Interviewer: What chemical problem does this site pose?

Designer: The target, a protein adenylyltransferase from Bacillota, offers a largely helical surface where greasy side chains lie among charged ones. A binder must cover the former while accommodating the latter. All structures and binding changes here are computed, with nothing measured.

Interviewer: The target sequence is: MNDKYVYPDSDVLQNKFDVKNQDKLERLERMLTGRRLIELFKDPLEGQFDLNHLQRIHSYIFQDIYEWAGELRTVNITKGNYFALHNVMVPYFEEHVTVPLHEEKFLEGVSGKSDLAQRMAIYFDHVNAAHPFREGNGRAQREFFRTLALRHGFQLDWSKASQEEMIESSKQALAKMDPTGLEEILYRCMYRV

The starting binder, our first template, is: MKKPKTFREVVEYFENLIESFSEELYKNSDELFKKGIKSAEDDDYFTKEQTKRIRKVFGLEED

Backbone model:
Amino acid sequence: MNDKYVYPDSDVLQNKFDVKNQDKLERLERMLTGRRLIELFKDPLEGQFDLNHLQRIHSYIFQDIYEWAGELRTVNITKGNYFALHNVMVPYFEEHVTVPLHEEKFLEGVSGKSDLAQRMAIYFDHVNAAHPFREGNGRAQREFFRTLALRHGFQLDWSKASQEEMIESSKQALAKMDPTGLEEILYRCMYRV
Amino acid sequence: MKKPKTFREVVEYFENLIESFSEELYKNSDELFKKGIKSAEDDDYFTKEQTKRIRKVFGLEED
Repeated sequence: MNDKYVYPDSDVLQNKFDVKNQDKLERLERMLTGRRLIELFKDPLEGQFDLNHLQRIHSYIFQDIYEWAGELRTVNITKGNYFALHNVMVPYFEEHVTVPLHEEKFLEGVSGKSDLAQRMAIYFDHVNAAHPFREGNGRAQREFFRTLALRHGFQLDWSKASQEEMIESSKQALAKMDPTGLEEILYRCMYRV
Repeated sequence: MKKPKTFREVVEYFENLIESFSEELYKNSDELFKKGIKSAEDDDYFTKEQTKRIRKVFGLEED
């Protein structure tokens, strides 16, 4: 039986345009989500850096293409066994992201680019492990942390890291509990504004 | 680089600009989207119904 998010006997995600070709859907998705990311660049979504905040970001980015934008997944992600099972994902996010980040007052006491990159890498890894959405986790996650960095007077320029670097560093953090690759990427991407 | 002319070129150009988060990005984005949508329409990249839905999302349904 197929995943309820895809068209019958297909791997293509159901979408508001009834596009059933994967290449065409990917290109359309990139354009639609890109427009929303441009809007967020100018006017970031403020929030409490909890799961709801991440959901609002995902909803905003994907609102034009998926009916489920902003909704938590109701299936497990079959590729990669490192992601939280859907029935425990909410408690995982609360325990490893929301509560600790609030206890650190959204990293208010962290000074300097190096220390911020180090602390953010730990949370970045936990958000990735939670993997709350059926798709689009990367873009929502990057915007979530860009918004956090802005509270500290830093912008994140994600173009300073390749997709391959991000994937490999994320695997390193997930598989080996070693976020140093993510820390290096965040440091390189971060600049004071 | 030259400004993109086709839908595929617009998508690629846009991806590069988004990752940089530059002010250039939002100054030109509306015209870039219009160009990309027009190109996709001229090339029949999407069906007529899909194109209509896309135009509606971008506020371009006035024909």

The first mutant combines S20N, F21G and Q50D. Binder loop residue Ser20 grazes target Asp157 and Ser159, while Phe21 rests on target Phe41 and Arg146. Gln50, in helix 3, touches target Val19 and hydrogen-bonds to the backbone of Phe17 and Asp18. Is this combination neutral for binding?

Designer: No, it's predicted to be very detrimental, and no reliable complex emerges. Aspartate is shorter than glutamine and cannot donate those hydrogen bonds, but any of the changes could be responsible.

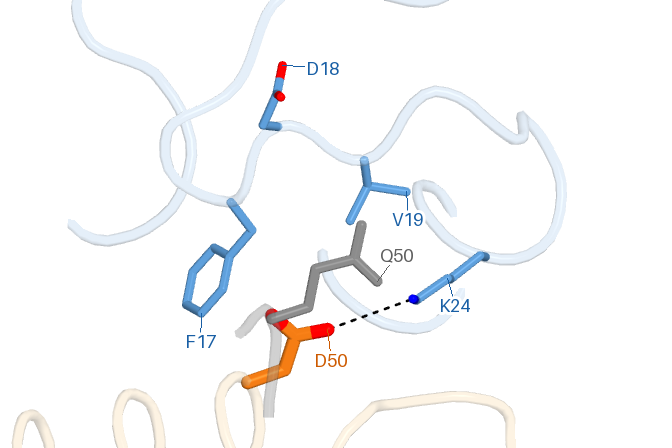
Q50D beside target Phe17, Asp18, Val19 and Lys24, with the old side chain gray, the new one orange and target residues blue. Throughout, dashed lines are the polar contacts of just the one model drawn; a bond that most other predictions lack is treated as absent in the text.

Interviewer: Glu23, in binder helix 2, has no lasting target contact. Does E23K make a better binder?

Designer: No, a worse one in the prediction. Lysine finds no partner either, and binder Val11 loses touch with target Arg27. Added positive charge may be unwelcome near this arginine- and lysine-rich surface.

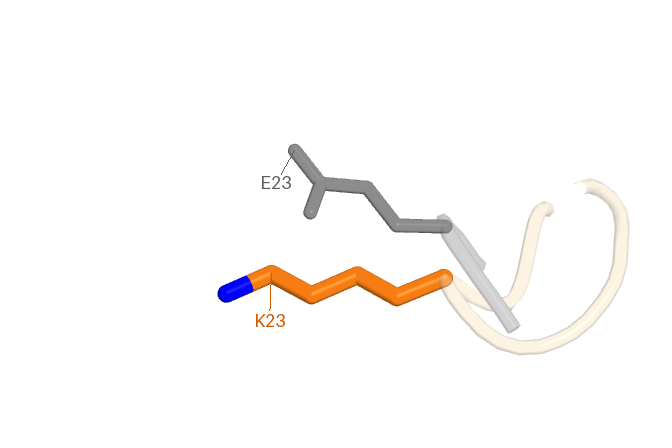
E23K, with no target residue close enough to be drawn.

Interviewer: Binder loop residue Tyr45 hydrogen-bonds to target Asp23 and lies against Lys24, which its backbone also bonds to. Does Y45H weaken or strengthen binding?

Designer: It's predicted to weaken it greatly, leaving the binder's placement uncertain. Histidine may be too short and polar to replace tyrosine here.

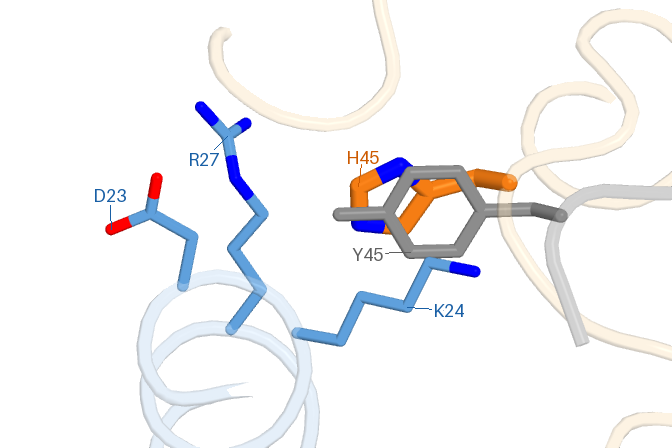
Y45H near target Asp23, Lys24 and Arg27.

Interviewer: Next come S20T, T51S and V57T. Ser20 only grazes the target, and Thr51 in helix 3 makes no steady contact. Val57, further along, touches target Phe17 and Asp64 and makes a backbone hydrogen bond to Arg35. Would binding be better or worse?

Designer: Much worse, the model suggests, with no dependable binding arrangement. The changes look conservative, and the contacts don't identify a cause.

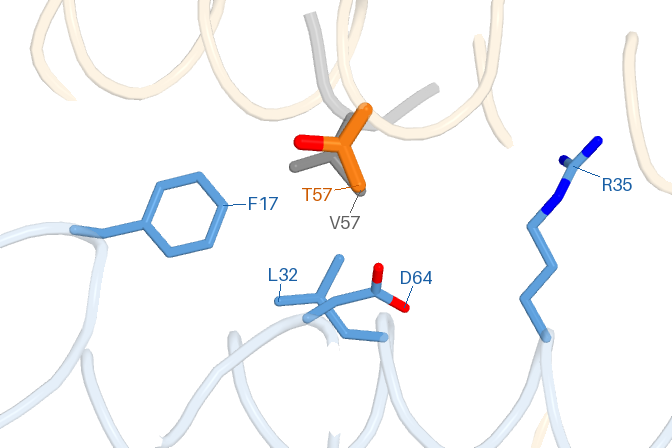
V57T among target Phe17, Leu32, Arg35 and Asp64.

Interviewer: Now Y45H accompanies Y26W and F33S. In helix 2, Tyr26 covers target Ile38 and Phe41, and Phe33 covers Met31, Arg35 and Ile38. Does this compromise binding relative to the template?

Designer: Yes, severely in the prediction, again without a credible complex. Y45H does that alone, so we cannot judge the other changes.

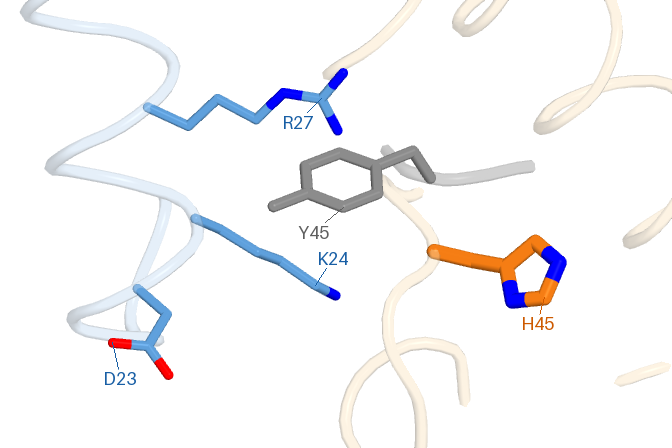
Y45H, from the combined mutant, near target Asp23, Lys24 and Arg27.

Interviewer: What about F21G alone, removing the ring that rests on target Phe41 and Arg146? Is it an upgrade?

Designer: Yes, a predicted upgrade, and it becomes the template. Glycine merely brushes target Phe41 and Tyr191, so extra contact isn't the explanation. Its flexibility may let the loop settle more comfortably. The first mutant's trouble therefore probably involves S20N or Q50D.

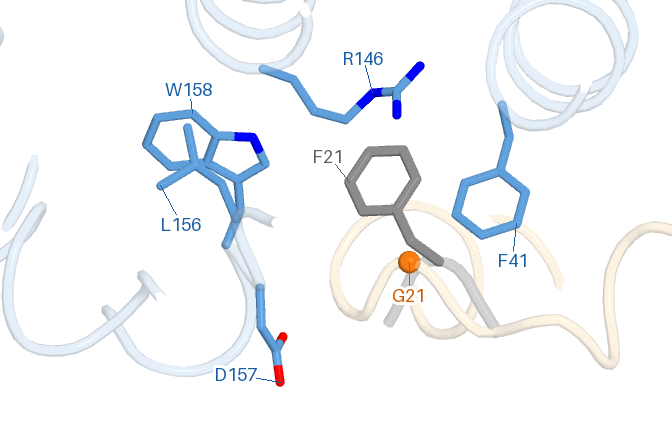
F21G near target Phe41, Arg146 and Trp158.

Interviewer: Take E19K, F46Y and F58T together. In the binder's loops, Glu19 pairs backbone to backbone with target Trp158 and Ser159, and Phe46 touches target Val19 and Leu28. Phe58, in helix 3, covers target Met31, Leu32 and Arg35. Is this set neutral?

Designer: No, it's computed to be detrimental. Lys19 keeps the pairing with Ser159 but not Trp158. Tyr46 gains hydrogen bonds to the target backbone at Lys24 and Leu28, while Thr58 contacts only Arg35. Lost hydrophobic coverage may outweigh the new bonds, though no change is isolated.

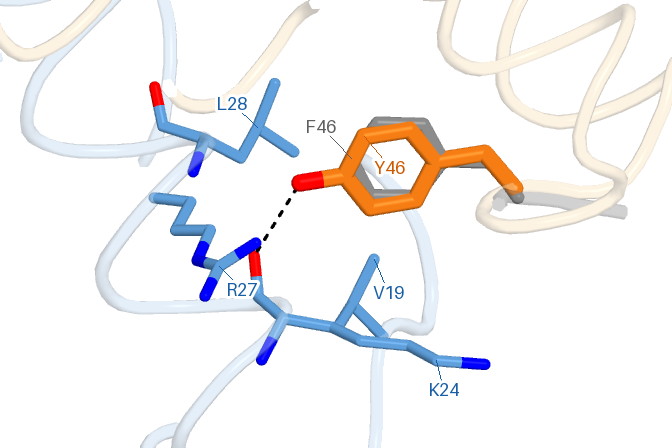
F46Y beside target Val19, Lys24, Arg27 and Leu28.

Interviewer: F58E replaces that same ring over target Met31, Leu32 and Arg35. Does it make a better binder?

Designer: No, a worse one is expected. Glutamate forms a salt bridge with Arg35 and still touches Leu32, but leaves Met31 and approaches the target's negative Asp64. Both replacements tried here are consistent with a need for a large hydrophobic side chain.

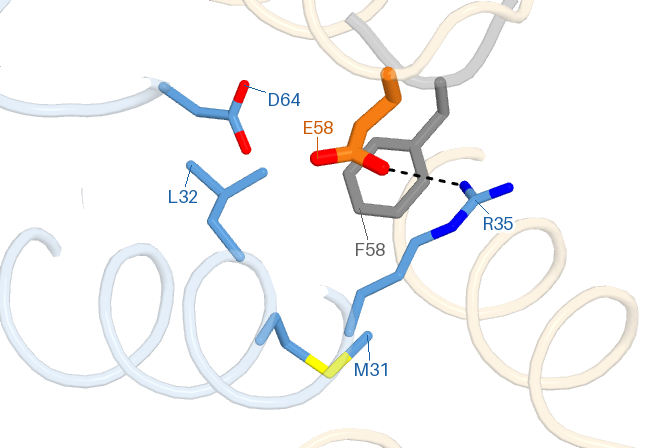
F58E among target Met31, Leu32, Arg35 and Asp64.

Interviewer: Consider F7W, R8K and Q50D. In helix 1, Phe7 lies on target Arg27 and Met31, and Arg8 sits against Arg27 despite their like charges. Gln50 touches target Val19 and bonds to Asp18's backbone. Does this weaken or strengthen binding?

Designer: It weakens predicted binding sharply, and no trustworthy pose remains. Both mutants containing Q50D fare this way, which makes it suspect, but tryptophan's bulk could also matter.

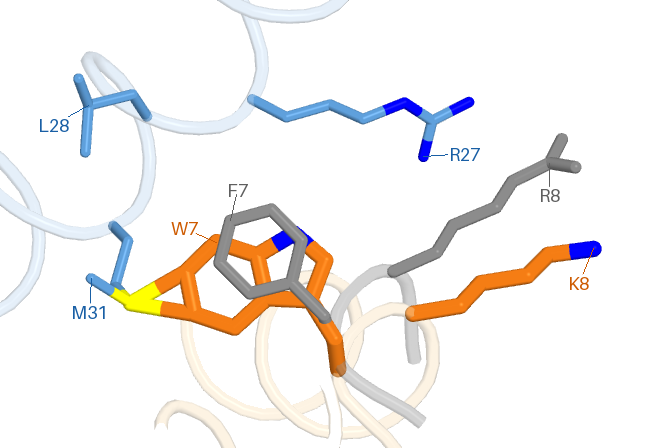
F7W and R8K near target Arg27, Leu28 and Met31.

Interviewer: Glu23 still has no steady partner. Would the binder bind better or worse after E23A?

Designer: Neither; predicted binding is similar, and the template stays. Alanine makes no lasting contact either, and it suits a helix. The earlier penalty thus seems to come from adding lysine rather than losing glutamate.

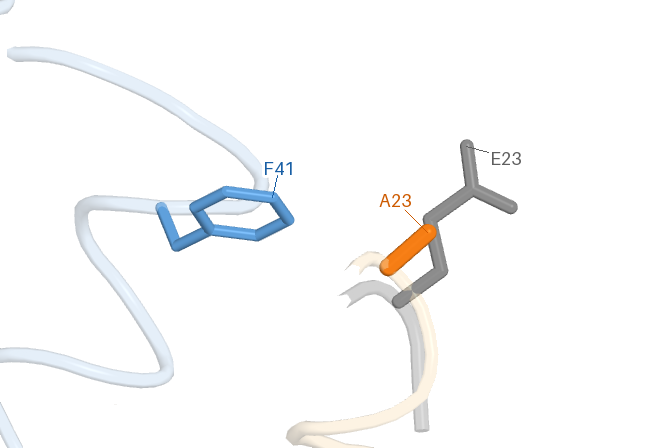
E23A near target Phe41.

Interviewer: Now I18A, R53L and V57T. Binder loop residue Ile18 touches target Gly34, Leu37 and Ile38. Arg53, in helix 3, lies on target Phe17 and bonds to Lys16's backbone. Val57 contacts target Phe17, Asp64 and Arg35. Do these compromise binding?

Designer: No, they're a predicted improvement, and all enter the template. Ala18 touches only Gly34, and Leu53 and Thr57 only Phe17. Elsewhere, binder Glu23 gains a salt bridge with target Lys42, and Tyr45 a hydrogen bond to target Arg27. Leucine may suit Phe17's ring, or the binder may seat differently, but credit can't be divided. V57T, also present in an earlier poor mutant, is evidently tolerable in this company.

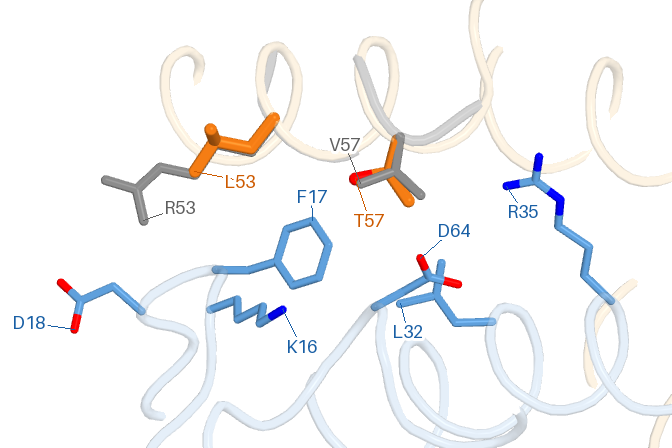
V57T and R53L around target Lys16, Phe17, Arg35 and Asp64.

Interviewer: With Glu23 now paired to target Lys42, is E23P an upgrade?

Designer: No, a predicted downgrade. Proline loses the salt bridge and just skims target Phe41. Lacking a backbone NH, it might also disturb helix 2.

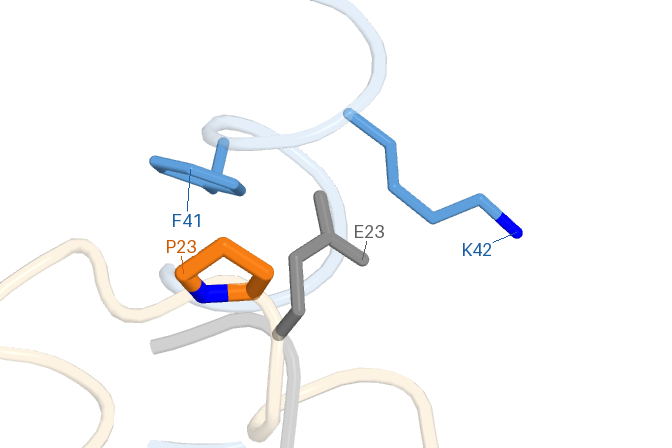
E23P near target Phe41 and Lys42.

Interviewer: Next are E15Q, S20M and Y26K. Glu15, in helix 1, forms a salt bridge with target Arg30. Ser20 grazes target Asp157 and Ser159, and Tyr26 lies on target Ile38 and Lys42. Is this combination neutral?

Designer: No, it's highly detrimental in the model. Gln15 still touches Arg30 but loses the salt bridge, and Met20 makes only glancing contact. Lys26 keeps tyrosine's neighbors, putting positive charge beside Lys42. Either charge change could hurt, although every mutant altering Ser20 also fares very poorly.

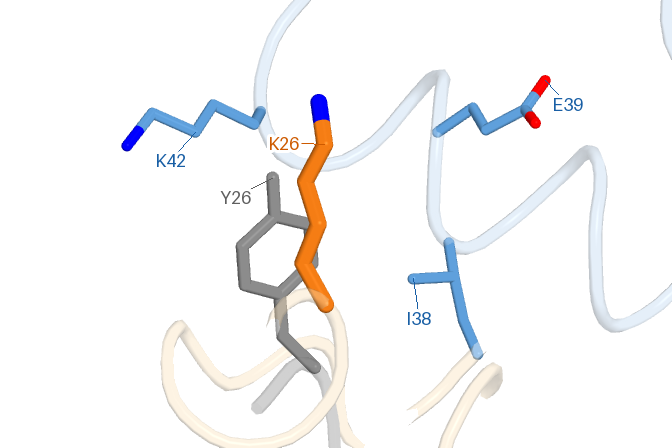
Y26K beside target Ile38, Glu39 and Lys42.

Interviewer: Tyr45 now hydrogen-bonds to target Arg27 as well as holding Lys24. Does Y45F make a better binder?

Designer: No, a worse one by prediction. Phenylalanine keeps the Lys24 contacts and rests on Arg27, but has no hydroxyl to bond with it. Binder Glu23 also loses its salt bridge. Together with the histidine result, this suggests that both tyrosine's ring and its hydroxyl help.

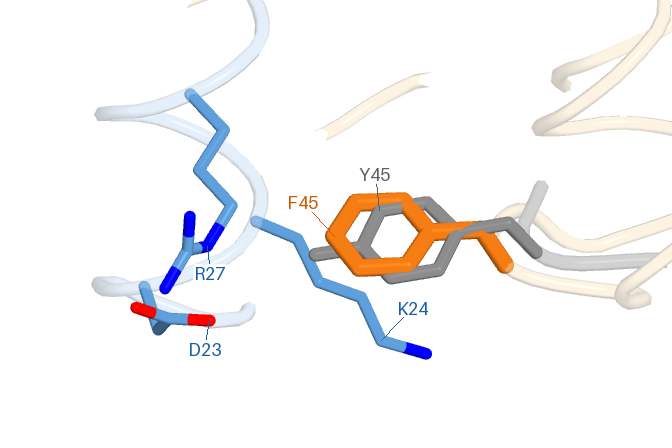
Y45F near target Asp23, Lys24 and Arg27.

Interviewer: Binder Arg8 still lies against target Arg27. Does R8E weaken or strengthen binding?

Designer: It strengthens predicted binding and joins the template. Glutamate keeps the contact and adds a salt bridge with Arg27, probably turning repulsion into attraction.

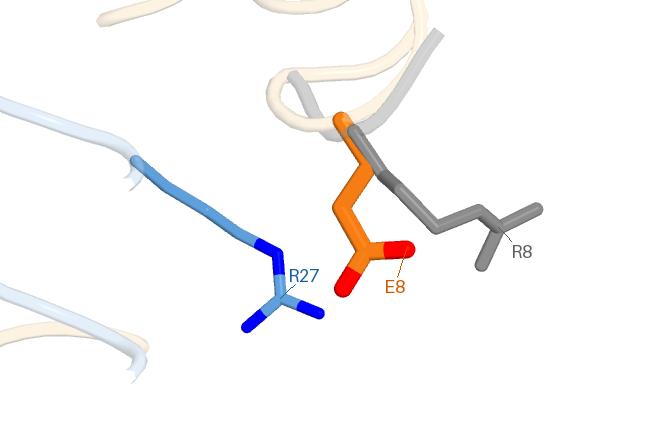
R8E beside target Arg27.

Interviewer: Which design comes out best overall?

Designer: That last mutant, carrying R8E, I18A, F21G, R53L and V57T. Its modelled interface is confident, and it is predicted to bind far better than the start.

Its sequence is: MKKPKTFEEVVEYFENLAESGSEELYKNSDELFKKGIKSAEDDDYFTKEQTKLIRKTFGLEED

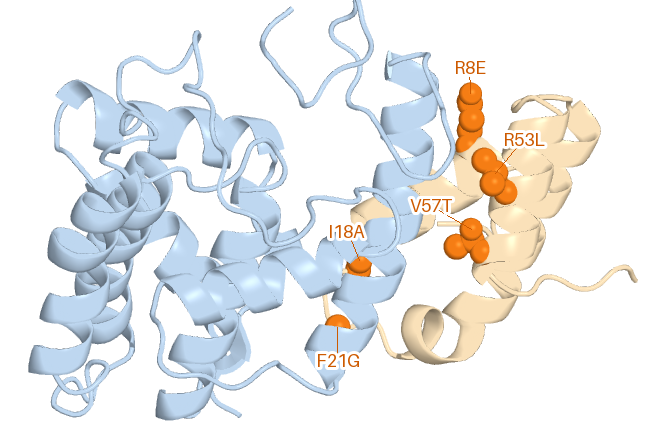
The final complex, with the target pale blue, the binder pale orange and side chains that differ from the start as orange spheres.

Interviewer: So what does this target want from a binder?

Designer: The predictions favor a hydrophobic center with acidic residues around it. Binder Phe7, Phe14, Phe33 and Ile37 cover target Met31, while Leu25 and Tyr26 cover Ile38. Leu53, Ile54, Thr57 and Phe58 gather on target Phe17, and Phe46 meets Val19 and Leu28. Of these, only Phe58 is tested alone.

Binder Glu8, Glu15, Glu19, Glu23 and Asp30 pair with target Arg27, Arg30, Arg142, Lys42 and Arg35 respectively, with the clearest evidence for Glu8. The predictions also favor tyrosine at binder position 45, glycine at 21 and, less certainly, keeping Ser20 and Gln50. They disfavor positive charge facing the target's basic residues, lysine or proline at 23, and trading the ring at 58 for a polar side chain, even one that gains a salt bridge.